The target is a DUF433 domain-containing protein from Chloroflexota.

Target sequence: MGASTMLGMPAAVDVPLRTEDGVIRVGRSRVTLDAVIADFHGGASPEEIARHYSALHVSDVYLVIGYYLRNQADIDAYIDAQERLAADARRRYEADHPNDPLRERLIAALAEKRNPGG

Starting antibody Fv (heavy chain H: and light chain L:, each numbered sequentially): VH: QVQLVQSGGEVKKPGASVKVSCKASGYTSNAYAYSWVRQAPGQGLEWMGWILPLGGLTNYEQKFQGRVTMTTDTSTGTAYMELRSLTSDDTAVYYCARPSEEQPGDPVFGGMGVWGQGTTVTVSS VL: DIQLTQSPDSLAVSLGERATINCKSSQSLFDSRKQKNYLAWYQQKPGQPPKLLIYWASTRASGVPDRFSGSGSGTDFTLTISSLQAEDVAVYYCQQSYSSPFTFGGGTKVDIK

Predicted complex (target, then binder):
């Protein structure tokens, strides 16, 4: 019978996080740890976060936030590293592909036709 | 106080690979990024990349992209750097380094206060 | 990529005199969100790994003598040894950690005159 086994104290509860190519995601969803923590810092409750990300079960959100609160320095460092890599990738892309002057010239030309010589 | 102990020196032929280990002794956090830096004889320091044990996130210098793989084993506190398709230009002392836990603030991008002793890799035909 | 240019390539300074090493970055190293300049200084003696002296442009690492000081912001940085000691003979490197790749300067060799 499983009732007494269910009352036994497991040594640990699995946190529903997985890593894929350096990105930590929640449960079996594509929602990132970053996204959940950002909502949490914005003042969202776990229930609000689970409503925002319909792929998340609210119990998983609670576990992730509990884990974050016990590992803030480590997880904040991870999030900062992700943000720095994204900024580096954007900087590198912009250096190799300056703002497309054709798109910018086209936008300017269209604006000129709407408001010629103002 | 964490110390980084690297694997011993190696002599390799061109075309071979080398894998250098860097073991952290003492307590360390998975949030401290390990950088790999090399120094050819008589030359300056060259940054190769970093790895963050938490998440396994890596960032490599472009010249090594495709030839280098950085990994960690968090159960043993060991970082690894593998460099493939070696040429004589890869002869250097290879260092692992990371921020000190005594540094307040940024454990990923702070200055590297802890260095391994270096691993000499010699590539000769 | 951010290029760091150190000057001079070498200098000789009398014992007890001031040594000044400059590092110029091709881009600003100031992160406005963190309010930090991501520039570090290292000392390296022959046969030894580098030793961190200064991080965040001006913060002295633990155990580093106070004759070592860093200054500057944005693109121009300076390492000063206020009174050169015999044990300060080494090569000094700046490094930026503002943007990958985390490049080093070319180094400055400091000798006793």
């Amino acid at each position: 019978m499983g009732a007494s086994t269910m009352l036994g104290m497991p040594a640990a509860v699995d946190v529903p996080l997985r890593t894929e190519d350096g990105v930590i995601r929640v449960g079996r969803s594509r929602v990132t740890l970053d996204a959940v923590i950002a909502d949490f810092h914005g003042g969202a409750s776990p229930e609000e976060i689970a409503r925002h990300y319909s792929a998340l079960h609210v119990s998983d959100v609670y576990l992730v936030i509990g884990y974050y609160l016990r590992n803030q320095a480590d997880i904040d460092a991870y999030i900062d590293a992700q943000e720095r890599l994204a900024a580096d990738a954007r900087r590198r892309y912009e250096a190799d592909h300056p703002n497309d002057p054709l798109r910018e010239r086209l936008i300017a030309a269209l604006a000129e036709k709407r408001n010629p010589g103002g | 106080q964490v110390q980084l102990v690297q694997s011993g020196g190696e002599v390799k032929k061109p075309g071979a690979s080398v894998k250098v280990s860097c073991k952290a002794s003492g307590y360390t956090s998975n949030a401290y990024a390990y950088s790999w830096v090399r120094q050819a004889p008589g030359q300056g320091l060259e940054w190769m990349g970093w790895i963050l044990p938490l998440g396994g996130l890596t960032n490599y210098e472009q010249k090594f992209q495709g030839r280098v793989t950085m990994t960690t084993d968090t159960s043993t506190g060991t970082a690894y750097m593998e460099l493939r398709s070696l040429t004589s230009d890869d002869t250097a002392v290879y260092y692992c380094a990371r921020p000190s836990e005594e540094q307040p603030g940024d454990p990923v991008f702070g200055g590297m206060g802890v260095w391994g002793q270096g691993t000499t890799v010699t590539v000769s035909s | 990529d951010i290029q760091l240019t150190q000057s001079p390539d070498s200098l000789a300074v009398s014992l007890g005199e001031r040594a000044t090493i400059n590092c110029k970055s091709s881009q600003s190293l100031f992160d406005s969100r963190k309010q930090k300049n991501y520039l570090a200084w290292y000392q390296q003696k022959p046969g030894q790994p580098p030793k961190l002296l200064i991080y965040w442009a001006s913060t002295r690492a633990s155990g580093v003598p106070d004759r070592f000081s860093g200054s500057g912001s944005g693109t121009d940085f300076t390492l000063t040894i206020s009174s050169l000691q015999a044990e300060d003979v080494a090569v000094y490197y700046c490094q930026q950690s503002y943007s990958s790749p985390f490049t080093f300067g070319g180094g400055t060799k400091v000798d006793i005159k």

All structures and binding outcomes here are computed predictions, not measurements.

Is the mutant with H:F109R and L:R33H predicted to strengthen or weaken binding to the target?

Result: It is predicted to weaken binding greatly, so the starting design stays. H:Phe109 in CDR-H3 originally rests against target Ala81 and Arg84, while L:Arg33 in CDR-L1 forms a salt bridge with target Glu83. The mutant cannot be placed reliably on the target. An arginine beside target Arg84 may be repelled, and histidine is a poor salt-bridge partner, so either replacement could be responsible.

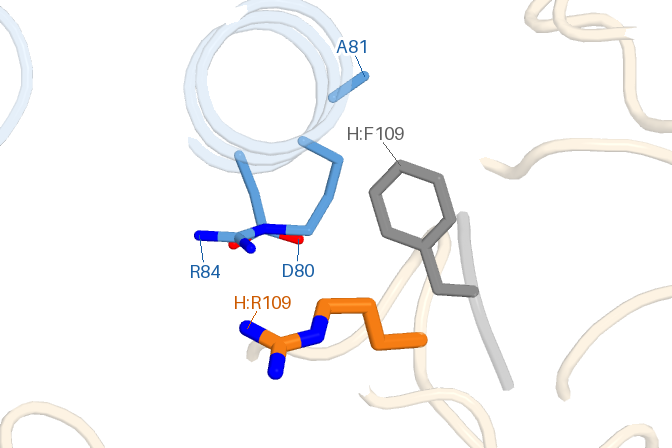
H:F109R near target Asp80, Ala81 and Arg84, with the old side chain gray, the new one orange and target residues blue. Each close-up shows one of several predicted models, with close polar atoms joined by dashes; the text goes by what most predictions agree on, which may be fewer bonds.

Is the antibody expected to bind better with H:T58A, H:P107A and L:Y38D?

Result: No, predicted binding is worse, and none is kept. Alanine removes both the faint contact of H:Thr58 in CDR-H2 with target Leu85 and the packing of H:Pro107 in CDR-H3 against target Ala77. In CDR-L1, L:Asp38 makes a salt bridge to target Arg84, which tyrosine only grazed, but L:Lys34 now lies near that same positive charge. Repulsion and lost packing may outweigh the new bridge.

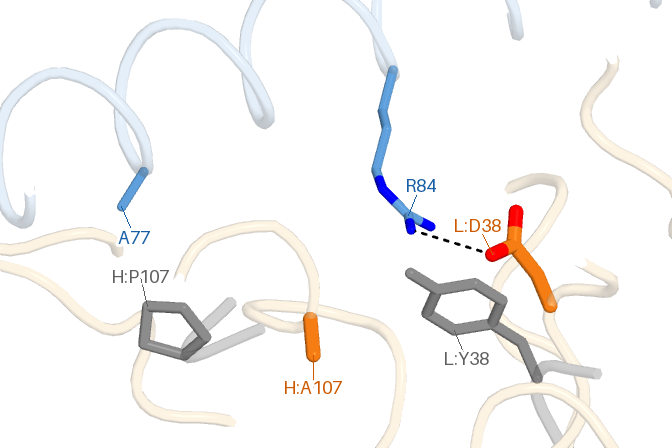
L:Y38D and H:P107A with target Ala77 and Arg84.

Does L:S100D raise, lower or preserve predicted binding?

Result: It raises predicted binding, and this mutant becomes the best design so far. L:Ser100 in CDR-L3 makes backbone hydrogen bonds with target Asp88, Arg91 and Arg92. The aspartate instead sits near the like charge of target Asp88, so the contacts do not explain the gain. A general attraction to the nearby target arginines is one possibility.

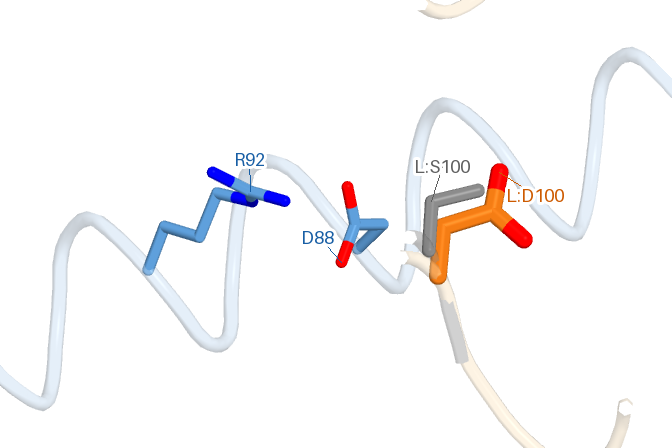
L:S100D with target Asp88 and Arg92.

Is the mutant with H:L57Y, H:F109L and L:R33Y worth synthesizing if the goal is tighter binding?

Result: No, it is predicted to bind far worse and is dropped. H:Leu57 in CDR-H2 nestles among target Gly22, Ala81, Gln82 and Leu85, and H:Phe109 covers target Ala81 and Arg84. L:Arg33 has no stable contact in the best design so far. No dependable structure emerges for the mutant complex, but tyrosine might crowd the first site while leucine underfills the second.

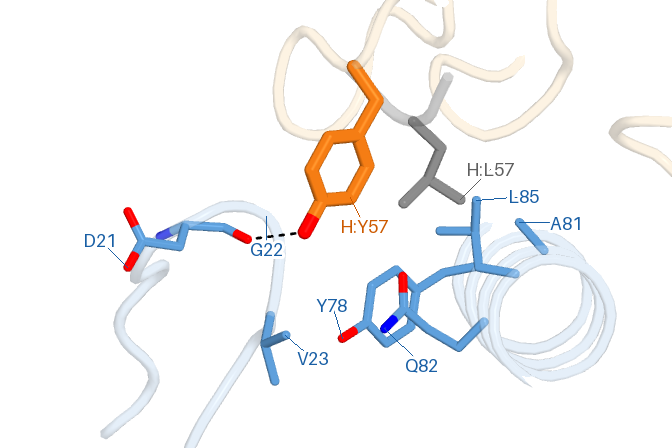
H:L57Y with target Gly22, Tyr78, Ala81, Gln82 and Leu85.

Are H:G55A and L:K34E together predicted to strengthen or weaken binding?

Result: They are predicted to weaken it, and neither is kept. H:Gly55 in CDR-H2 only skims target Thr19, Gly22 and Tyr78, whereas alanine settles against target Ile24 and Tyr78. L:Ser99 also gains a hydrogen bond to target Asp88. However, reversing the charge of L:Lys34 removes its salt bridge with target Asp80, and a glutamate near that acidic surface plausibly costs more than the new contacts return.

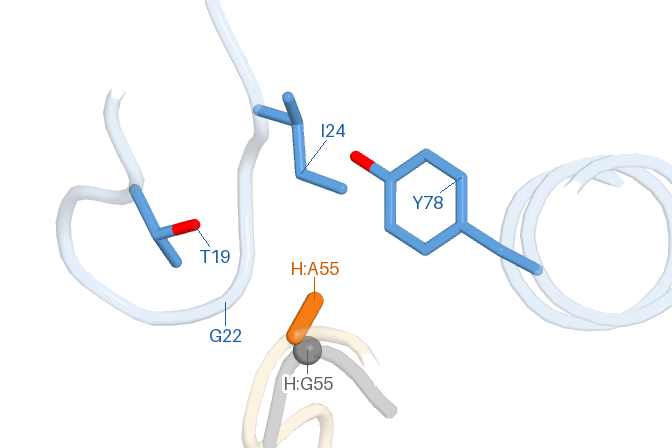
H:G55A with target Thr19, Gly22, Ile24 and Tyr78.

Does the modelled antibody bind better with H:S29Y and L:K34N?

Result: No, predicted binding is far worse, and the pair is discarded. H:Ser29 in CDR-H1 hydrogen-bonds to target Asp74, and L:Lys34 pairs with target Asp80. Tyrosine may be too bulky for the serine's place, and neutral asparagine cannot form a salt bridge. With the mutant's placement uncertain, neither explanation can be singled out.

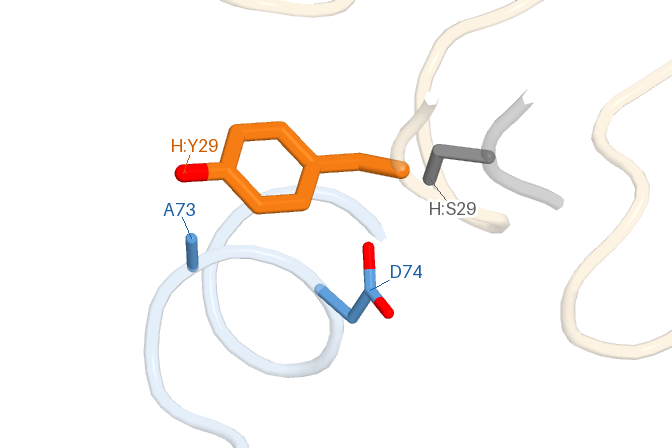
H:S29Y with target Ala73 and Asp74.

Is predicted binding raised, lowered or preserved by L:P101D?

Result: Predicted binding is lowered sharply, so the proline stays. L:Pro101 in CDR-L3 only brushes target Arg92, which hardly explains so large a loss, and the mutant has no reliable bound arrangement. Because proline restricts the backbone, it may hold this loop in a shape that suits the target.

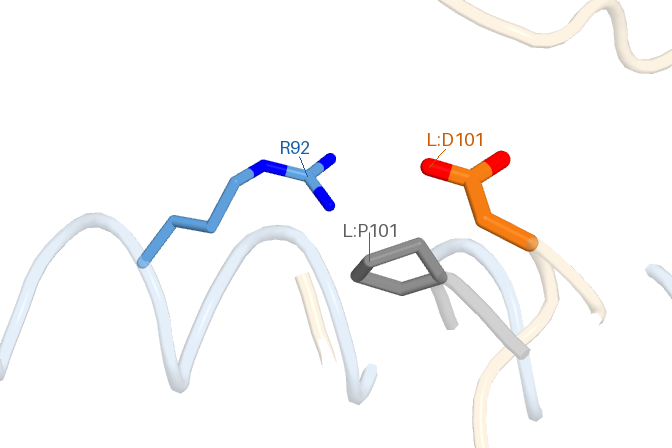
L:P101D with target Arg92.

Is the mutant with H:L54Y and H:N59S worth making for tighter binding?

Result: Probably not; predicted binding looks unchanged, and it is not adopted. In CDR-H2, H:Leu54 lies against target Asp74 and Tyr78. Tyrosine keeps those contacts, reaches target Ile24 and Ile75, and hydrogen-bonds to target Tyr67. H:Ala31 and H:Leu52 also gain contacts, with target Asp74 and Ala77 respectively. But shortening H:Asn59 loosens its contact with target Leu85, and H:Asp106 approaches the like charge of target Asp80, so gains and losses may cancel.

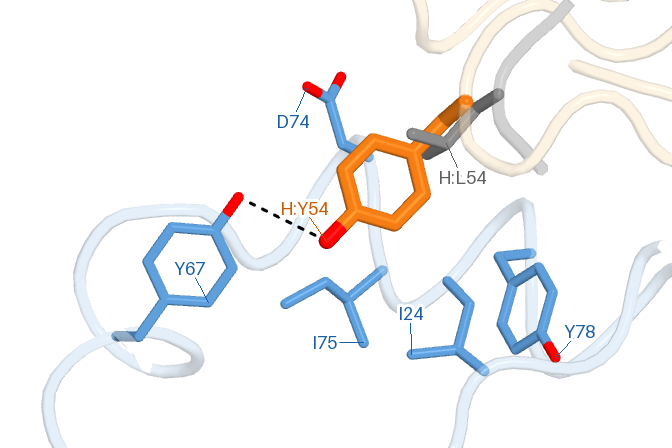
H:L54Y with target Ile24, Tyr67, Asp74, Ile75 and Tyr78.

Is H:V108F predicted to strengthen or weaken binding?

Result: Neither; predicted binding stays about the same, and the mutant is set aside. H:Val108 in CDR-H3 contacts target Ala81, and phenylalanine extends to target Arg84 as well. L:Asp100 gains contacts with target Arg84 and Arg91, but H:Phe109 loses its hold on target Ala81 and Arg84. One ring seems simply to take the other's place.

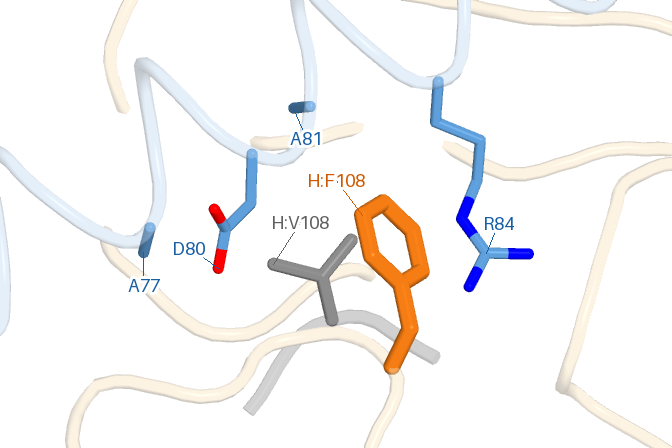
H:V108F with target Ala77, Asp80, Ala81 and Arg84.

Is the antibody expected to bind better with H:L57M and L:P101F?

Result: No, it is predicted to bind worse, and both are dropped. H:Met57 meets the same target residues as leucine: Gly22, Ala81, Gln82 and Leu85. L:Phe101 presses against target Arg92, and L:Asp100 gains a salt bridge to that arginine and contacts with target Leu85 and Asp88. Meanwhile H:Asn59 loses target Leu85. These contacts do not readily explain the decline, but losing the proline's rigidity could.

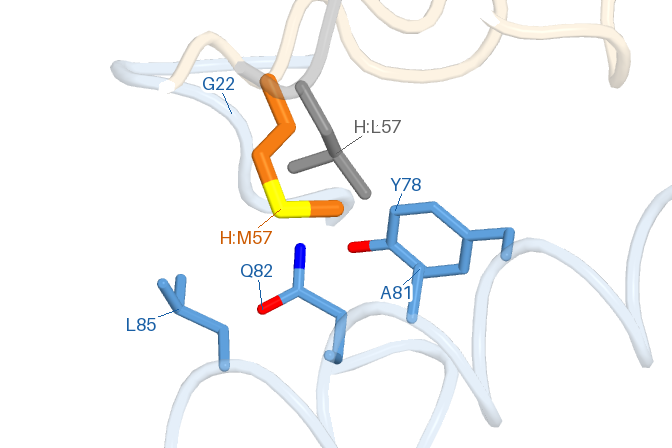
H:L57M with target Gly22, Tyr78, Ala81, Gln82 and Leu85.

Do H:L54I and H:P107T raise, lower or preserve predicted binding?

Result: They raise predicted binding and join L:S100D in the best design so far. H:Ile54 keeps leucine's contacts with target Asp74 and Tyr78, while H:Thr107 touches target Ala77 more lightly than proline did. The gains appear elsewhere: H:Leu52 meets target Ala77, H:Phe109 reaches target Asp80, and L:Asp100 lies against target Arg84. Together the replacements may let the surrounding loops settle closer.

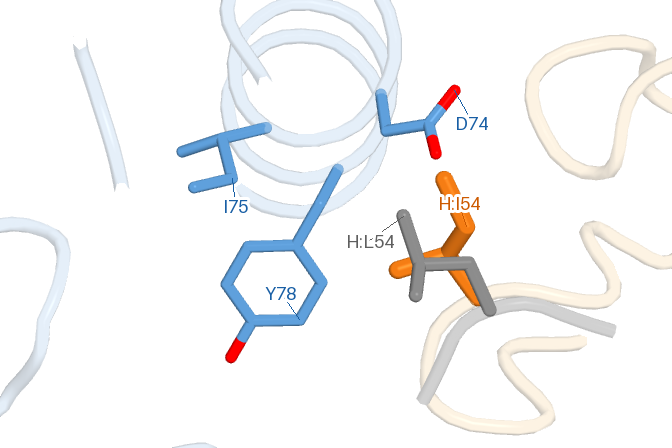
H:L54I with target Asp74, Ile75 and Tyr78.

Is H:F109L on its own worth synthesizing for tighter binding?

Result: No, it is predicted to bind far worse, so phenylalanine stays. Its ring spans target Asp80, Ala81 and Arg84, whereas leucine reaches only Arg84. A salt bridge from L:Arg33 to target Glu83 and a backbone hydrogen bond from L:Asp100 to target Arg91 also disappear. The broad, flat ring probably fills the space over the small alanine and helps seat the light chain.

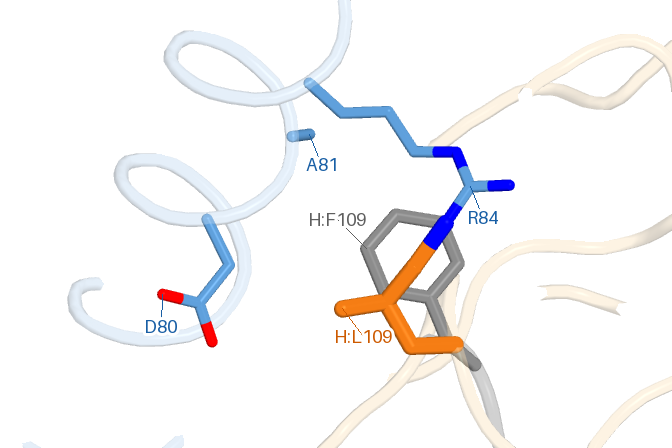
H:F109L with target Asp80, Ala81 and Arg84.

Is H:F109L combined with L:Y38D and L:Y98F predicted to strengthen or weaken binding?

Result: It is predicted to weaken binding greatly, and nothing is carried forward. H:Leu109 again retains only target Arg84, and L:Asp38, like the tyrosine it replaces, finds no lasting partner. In CDR-L3, L:Phe98 lacks the backbone hydrogen bond that tyrosine made to target Arg84. L:Lys34 also loses target Asp80, and L:Asp100 loses target Arg84. The missing H:Phe109 ring could be enough to explain the result.

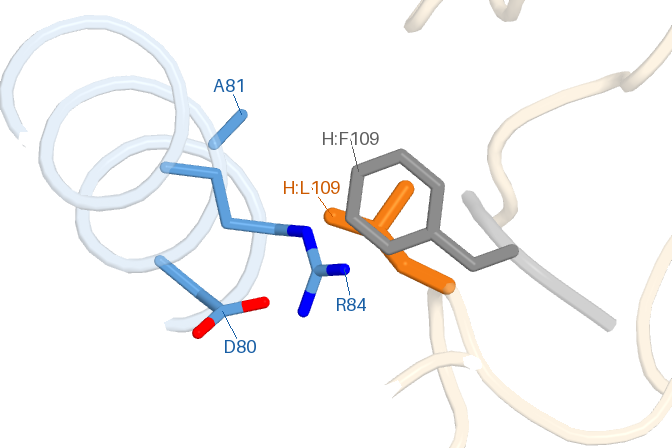
H:F109L in the triple mutant, with target Asp80, Ala81 and Arg84.

Does the modelled antibody bind better with H:G55L, H:V108F and L:Y98F?

Result: No, predicted binding is about the same, and the best design so far stands. H:Leu55 fits against target Thr19, Ile24 and Tyr78, where glycine offered little. H:Phe108 trades valine's contact with target Ala77 for Asp80, Ala81 and Arg84. L:Phe98 keeps the backbone hydrogen bond to target Arg84, suggesting that the hydroxyl is not needed for it. H:Thr107 gains contacts with target Ala77 and Asp80, and H:Ala31 with target Ala73. Perhaps offsetting this, H:Ile54 loses target Tyr78, and H:Leu57 loses target Gln82 and Leu85.

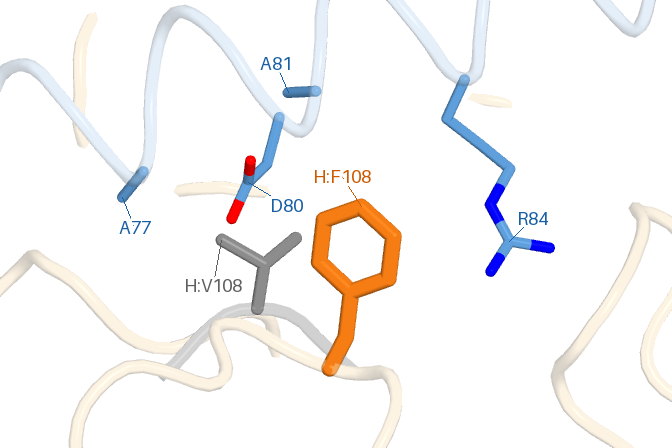
H:V108F with target Ala77, Asp80, Ala81 and Arg84.

Do H:G55L, H:V108F and L:F102L raise, lower or preserve predicted binding?

Result: They raise predicted binding, and all three enter the best design so far. H:Leu55 again covers target Thr19, Ile24 and Tyr78, with the same gain at H:Ala31 and losses at H:Ile54 and H:Leu57. This time H:Phe108 lies on target Asp76, Ala77 and Asp80. In CDR-L3, L:Leu102 only grazes target Arg84, as phenylalanine did. The previous mutant differs only at L:98 and L:102, which points to the smaller L:Leu102, the retained L:Tyr98 or both. They may act indirectly, letting the two CDR-H3 rings occupy neighbouring stretches of the target helix.

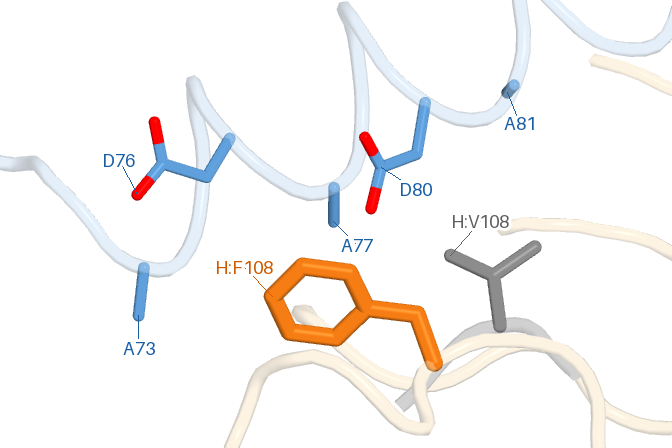
H:V108F with target Ala73, Asp76, Ala77, Asp80 and Ala81.

Is H:S29P worth making if the goal is tighter binding?

Result: Probably not; predicted binding looks unchanged, and serine stays. H:Ser29 now makes only glancing contact with target Asp74, so little seems to be lost when proline makes no stable contact. The salt bridge between L:Lys34 and target Asp80 also disappears, suggesting that it is dispensable in this design.

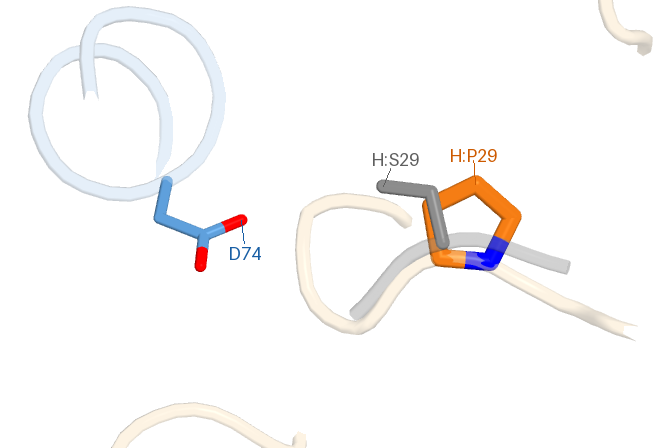
H:S29P with target Asp74.

The overall best design carries H:L54I, H:G55L, H:P107T, H:V108F, L:S100D and L:F102L. It is predicted to bind far better than the starting antibody, and its interface is modelled with confidence.

Final sequence: VH: QVQLVQSGGEVKKPGASVKVSCKASGYTSNAYAYSWVRQAPGQGLEWMGWILPILGLTNYEQKFQGRVTMTTDTSTGTAYMELRSLTSDDTAVYYCARPSEEQPGDTFFGGMGVWGQGTTVTVSS VL: DIQLTQSPDSLAVSLGERATINCKSSQSLFDSRKQKNYLAWYQQKPGQPPKLLIYWASTRASGVPDRFSGSGSGTDFTLTISSLQAEDVAVYYCQQSYSDPLTFGGGTKVDIK

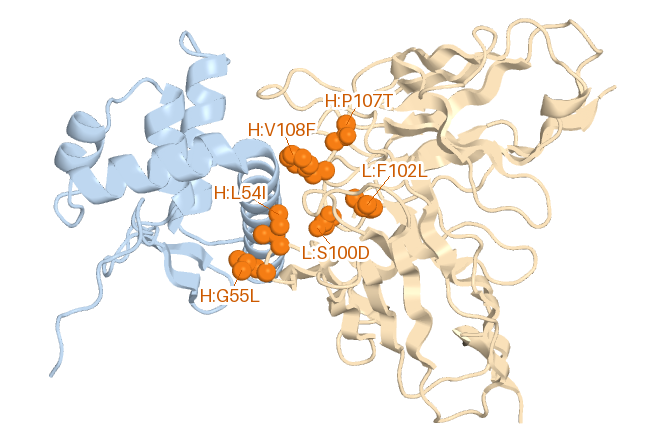
The whole final complex, with the target pale blue, the binder pale orange and side chains that differ from the start as orange spheres.

What does this target want from a binder?

The predictions favor hydrophobic cover along the target's helical face from Ala73 to Leu85. The clearest preference is for H:Phe109 over target Asp80, Ala81 and Arg84. In CDR-H2, H:Trp50, H:Leu52 and H:Ile54 line that face, while H:Leu55 and H:Leu57 link target Tyr78 to the patch formed by Thr19, Gly22 and Ile24. H:Ile54 is favored together with H:Thr107, and H:Leu55 and H:Phe108 bring a predicted gain only in the combination with L:Tyr98 and L:Leu102.

Around this core, the predictions favor polar partners. L:Asp100, beneficial on its own, ends up forming a salt bridge with target Arg84 and a backbone hydrogen bond with target Arg91. L:Ser97 makes a backbone hydrogen bond with target Arg84, and H:Asn59 hydrogen-bonds to target Asp88. Lysine is the safer choice at L:34, opposite target Asp80, although its replacements are never tested alone.

The predictions argue against shrinking or charging H:Phe109 and against replacing L:Pro101, despite its slight contact with the target. Extra bulk and new contacts are no guarantee of better predicted binding, especially when they displace a neighbour.